# Redesigning a nanobody against a PRC-barrel domain protein

The target was a PRC-barrel domain protein from Thermincola: MEKLRKGRELIGLSVVELNSGKNLGEVKDILYSPIENKVMAFLIADNGWFWGAKVLPYEEALYIGRDMVMVSDAGKIHNTKYHSDYNKMYQDRIDIRGCQLISGAGEIMGTIQDIIINPAGRITGYELSNGVIDDILKGRKVLAVPDNMVISDDVVIVTAGTNVKNSI

The starting nanobody, numbered sequentially rather than by an antibody scheme: EVQLVESGGGLVQPGGSLRLSCAASDYTSGIAMNGWYRQAPGKGREFVAAILDNGNTYYADSVKGRFTISRDNSKNTVYLQMNSLRAEDTAVYYCAALFDRSSTPFYWGQGTQVTVSS

All structures and binding outcomes here came from computation, and none was checked by experiment.

## The CDR loops and the target's L62 to M70 stretch

Trial 1 changed the binder's Y to R at position 58, L to I at position 98 and D to L at position 100. Predicted binding was greatly reduced. Originally, Y58 lay against the target's L18 and L62, and L98 against its M68, while D100 hydrogen-bonded to target Y63 and the backbone of R66 and D67. The variant could not be placed reliably, but leucine's side chain cannot make those bonds, a plausible cost.

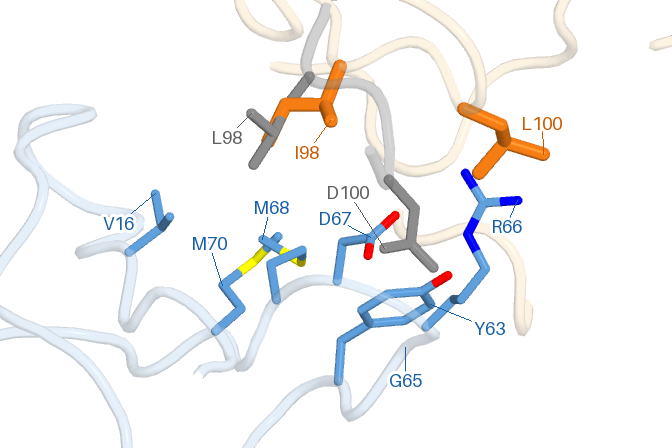
D to L at position 100 and L to I at position 98, overlaid on the earlier pose, with old side chains gray, new ones orange and target residues including Y63, R66 and M68 blue. Here and below, any dashes link polar atoms that lie close in one sampled model; the text follows the consensus of the predictions, so the two can differ.

Trial 2 changed A to R at position 32, Y to I at position 58 and S to A at position 102. It was a far poorer predicted binder than the starting design. A32 had rested on target Y63, and S102's backbone had bonded to target D67. No dependable pose emerged, though arginine may have been too bulky beside Y63.

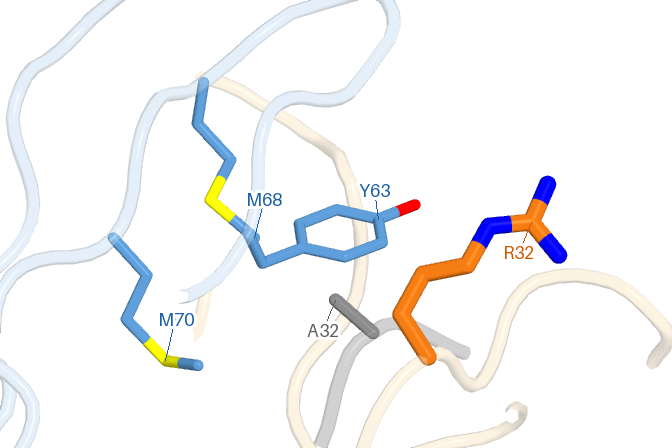
A to R at position 32, near target Y63, M68 and M70.

Trial 3 changed L to F at position 52 and N to D at position 54. It was predicted to bind better and became the current lead. F52 kept leucine's contacts with target L62 and M70 and also reached Y63, suggesting that an aromatic ring suited this hydrophobic patch. Position 54 made no lasting contact either way. Binder D53 gained a hydrogen bond to target Y63 and Y58 reached target S72, while M33 left target M70.

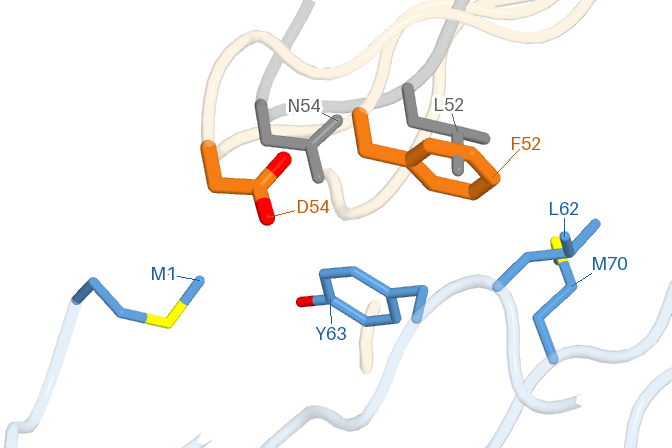
L to F at position 52 and N to D at position 54, with target L62, Y63 and M70.

## CDR3 and the target's G65 to D67 loop

Trial 4 changed Y to L at position 58, D to M at position 100 and F to Q at position 106. Predicted affinity was much lower than the current lead's. With no reliable pose, the cause was uncertain. Methionine could not supply D100's hydrogen bonds, and the binder lost both Y58's ring and that of F106, which had touched target G21 and M70.

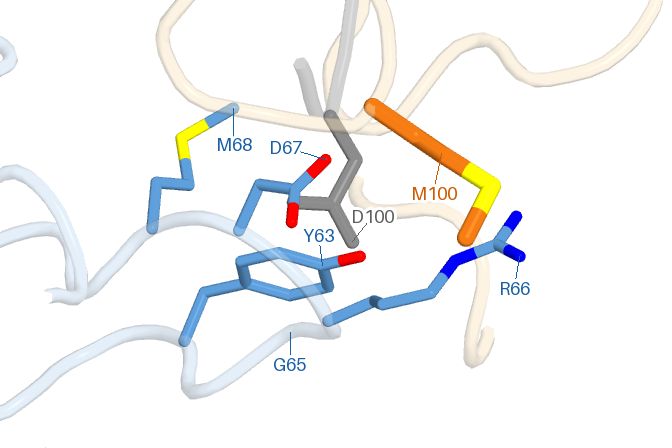
D to M at position 100, overlaid on the earlier pose beside target Y63 and G65 to M68.

Trial 5 changed D to Y at position 53, D to F at position 54 and D to Y at position 100. The variant was predicted to bind far more weakly. Both D53 and D100 had hydrogen-bonded to target Y63. The new contacts were unresolved, but large rings may not have fitted where these short carboxylates sat.

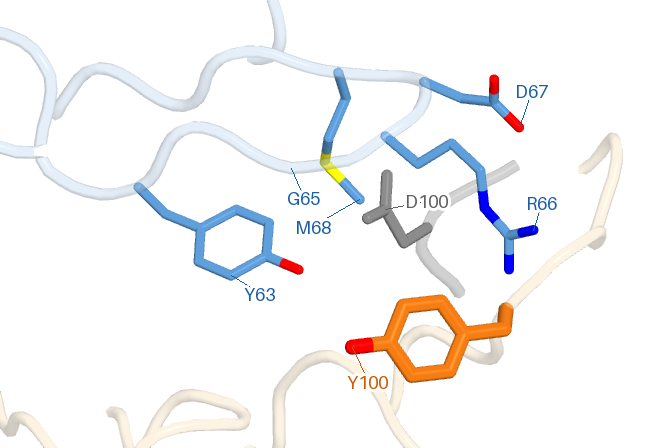
D to Y at position 100, overlaid on the earlier pose beside target Y63, R66 and D67.

## Around the target's L62 and Y63

Trial 6 changed A to I at position 32, F to I at position 52 and Y to M at position 58. Predicted binding was sharply reduced. I32 added a contact with target M68, and M58 retained target L18 and L62 but not S72. I52 lost steady contact altogether, while binder D53 parted from target Y63 and A50 from target L18. A looser CDR2 probably outweighed the gains.

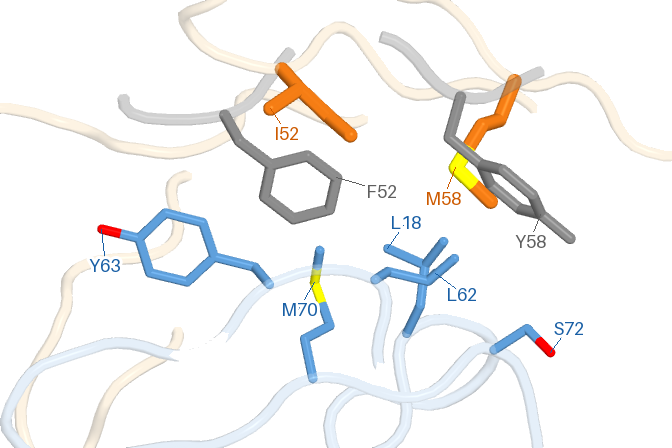
Y to M at position 58 and F to I at position 52, with target L18, L62, Y63 and M70.

Trial 7 changed F to R at position 52, Y to F at position 58 and L to P at position 98. This gave a much poorer predicted binder, with no trustworthy placement. Arginine brought charge to a position facing hydrophobic residues, and proline may have distorted CDR3 where L98 had met target M68 and M70.

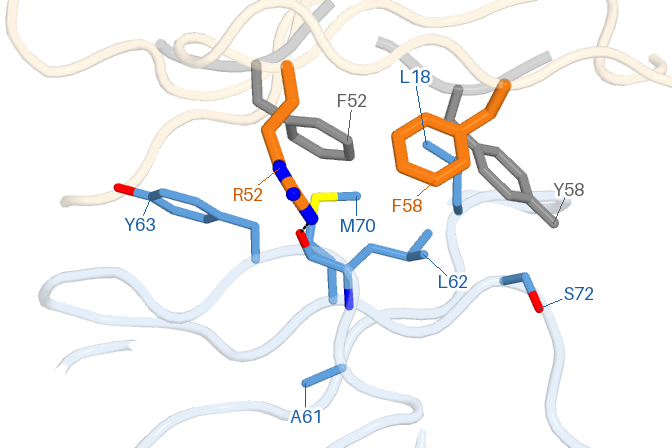
F to R at position 52 and Y to F at position 58, near target L18, L62, Y63 and M70.

Trial 8 changed A to G at position 32, D to R at position 53 and S to P at position 102. Predicted affinity was higher, making this the current lead. G32 only grazed target Y63, and R53 lay against that ring without aspartate's hydrogen bond. P102 settled against target D67, which serine had only brushed in the previous lead, and may have stiffened CDR3. Binder M33 regained target M70, and D54 reached target Y63. No single change could be credited.

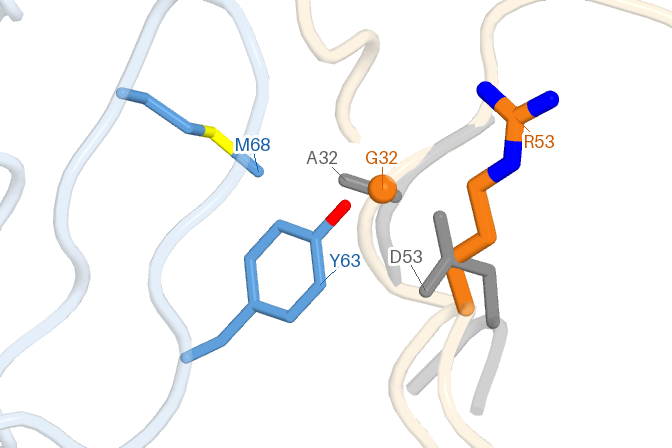
A to G at position 32 and D to R at position 53, with target Y63 and M68.

## The target's V16 to G21 stretch and nearby methionines

Trial 9 changed L to F at position 98, D to G at position 100 and F to Y at position 106. It was predicted to bind much worse, and its position on the target was uncertain. Glycine removed the side chain that had bonded to the target's loop. Phenylalanine may also have crowded L98's place against target V16, M68 and M70.

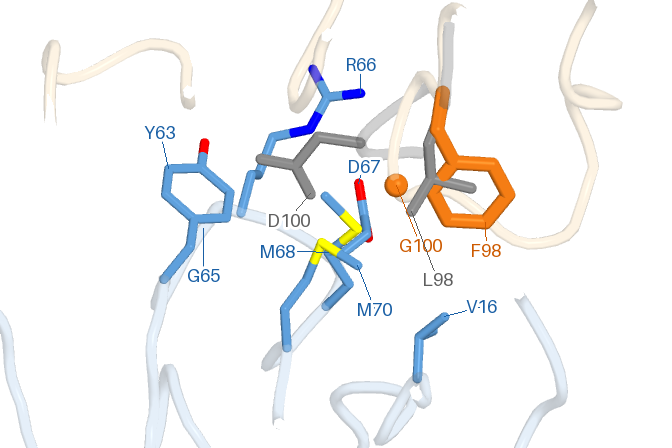
D to G at position 100 and L to F at position 98, overlaid on the earlier pose near target V16, R66, M68 and M70.

Trial 10 changed M to V at position 33, Y to M at position 58 and T to V at position 104. Predicted affinity was far lower. M33 had spanned target L18 and M70, and T104 had touched target V16 and M68. Valine may have been too short at 33, and Y58's ring was gone, but no convincing pose was available to test either explanation.

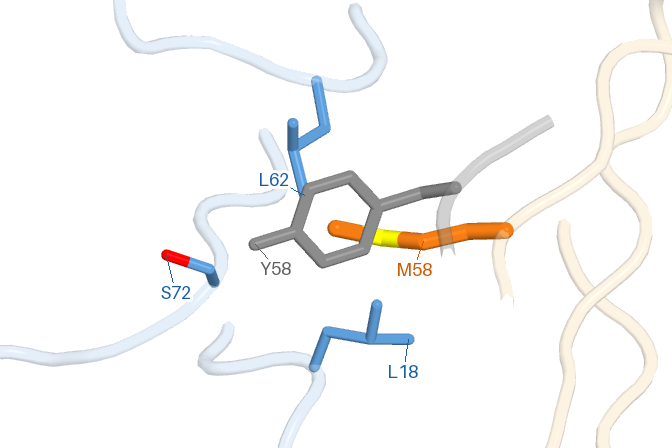
Y to M at position 58, beside target L18, L62 and S72.

Trial 11 changed N to T at position 34, R to T at position 101 and F to W at position 106. Predicted binding was improved, and all three changes entered the current lead. W106 kept phenylalanine's contact with target G21 and added a hydrogen bond to its backbone, which tryptophan's ring NH makes possible. Position 34 still lacked steady contact and 101 still skimmed target R66 and D67, although either could have helped indirectly.

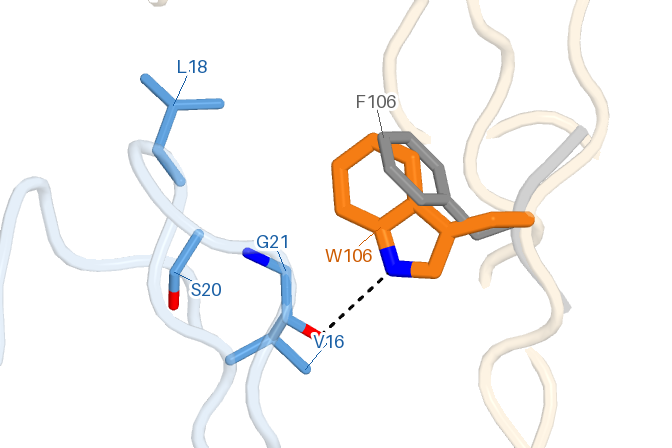
F to W at position 106, with target V16, L18, S20 and G21.

## CDR2 and CDR3 on the target's strands

Trial 12 changed G to A at position 32, R to W at position 53 and L to N at position 98. It was predicted to bind more weakly than the current lead. A32 met target Y63 and M68 more fully, but W53 hardly reached Y63 and polar N98 lost target V16. Binder M33 also left target L18 and D54 left target Y63, losses that extra contacts from W106 apparently did not offset.

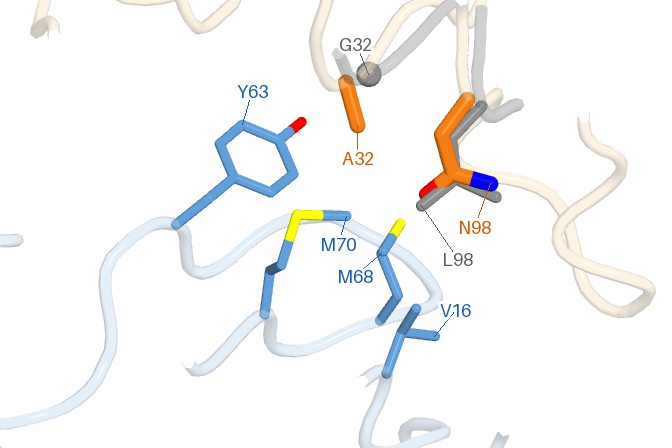
L to N at position 98 and G to A at position 32, with target V16, Y63, M68 and M70.

Trial 13 changed F to L at position 52, D to L at position 54 and D to Y at position 100. Predicted binding was greatly reduced. All three original residues had contacted target Y63. The complex could not be modelled with confidence, but losing D100's hydrogen bonds was again a likely contributor.

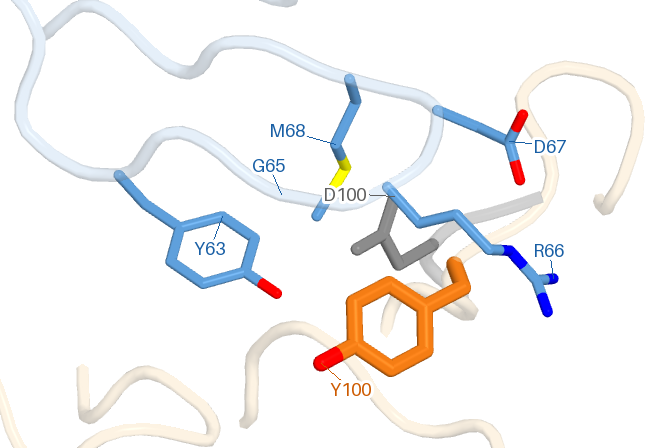
D to Y at position 100, overlaid on the earlier pose with target Y63 and G65 to M68.

Trial 14 changed G to R at position 32, F to W at position 52 and T to A at position 104. The result was a far poorer predicted binder, without a settled pose. Two larger residues may have crowded target Y63, while alanine offered less surface than threonine to target V16 and M68.

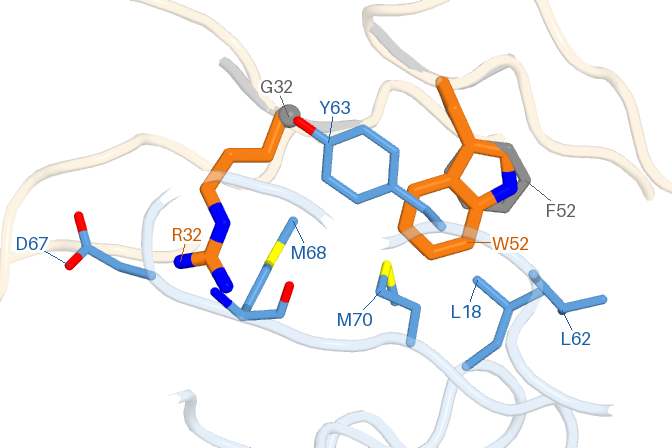
F to W at position 52 and G to R at position 32, overlaid on the earlier pose near target L62, Y63 and M70.

Trial 15 changed R to Q at position 53, D to K at position 54 and P to I at position 102. Predicted affinity was lower. Q53 only brushed target Y63, and K54 lost it. I102 still touched target D67 but lacked P102's backbone hydrogen bond to target S14. Despite gains elsewhere, including a bond from binder N56 to target L62's backbone, the binder's M33, A50 and Y58 all left target L18, which probably mattered.

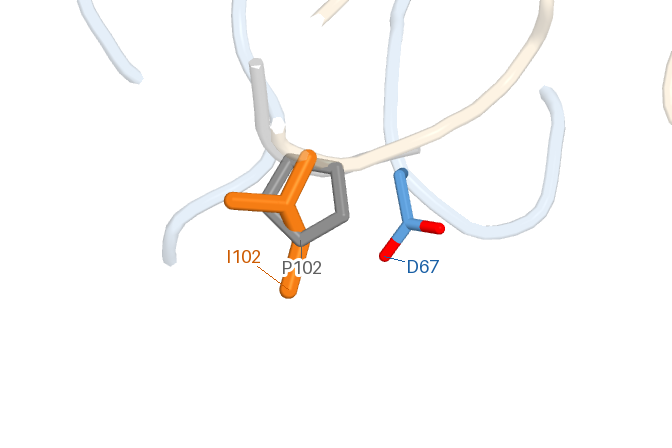
P to I at position 102, beside target D67.

Trial 16 changed R to N at position 53, Y to D at position 58 and P to N at position 102. This variant was predicted to bind worse. N53 stayed on target Y63, while D58 lost target S72 and set a charge against target L18 and L62, presumably a poor match. N102 kept the bond to target S14 but left D67, and binder D100's backbone lost its bond to target R66.

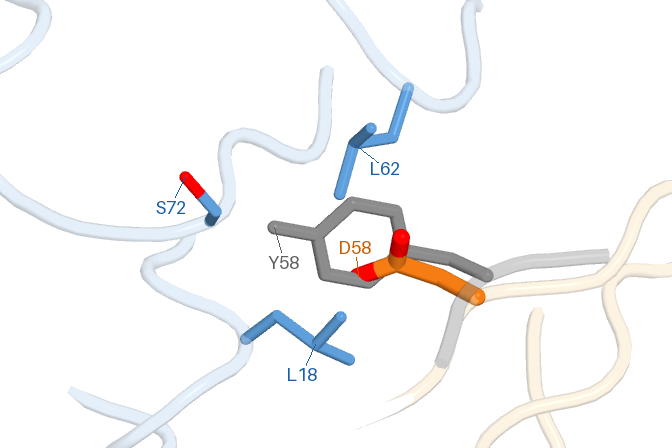
Y to D at position 58, with target L18, L62 and S72.

## The whole interface

The best design came from trial 11, included the changes from trials 3 and 8, and was predicted to bind far better than the start.

Its sequence: EVQLVESGGGLVQPGGSLRLSCAASDYTSGIGMTGWYRQAPGKGREFVAAIFRDGNTYYADSVKGRFTISRDNSKNTVYLQMNSLRAEDTAVYYCAALFDTPSTPWYWGQGTQVTVSS

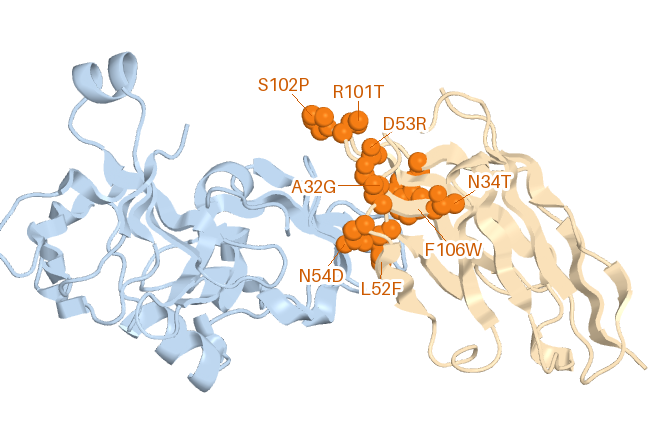
The final complex, with the target pale blue, the binder pale orange and side chains that differ from the start as orange spheres.

The predictions favored a binder that covered the target's V16, L18, L62, Y63, M68 and M70 with largely hydrophobic side chains: methionine at 33, phenylalanine at 52, tyrosine at 58 and leucine at 98, supported by threonine at 104. The binder's Y37, F47 and A50 also held target L18 but were never varied.

Around that patch, the favored combination was a tiny glycine at 32, arginine and aspartate at 53 and 54 against target Y63, proline at 102, and tryptophan at 106 bonding to target G21. Aspartate at 100 appeared to anchor CDR3 through hydrogen bonds, despite the like charge of target D67 nearby.

Because changes always came in groups, these preferences remained inferences. Still, every trial that replaced Y58, L98 or D100 lowered predicted affinity. The predictions favored keeping those residues, avoiding bulk at 32, and keeping charge away from 52 and 58.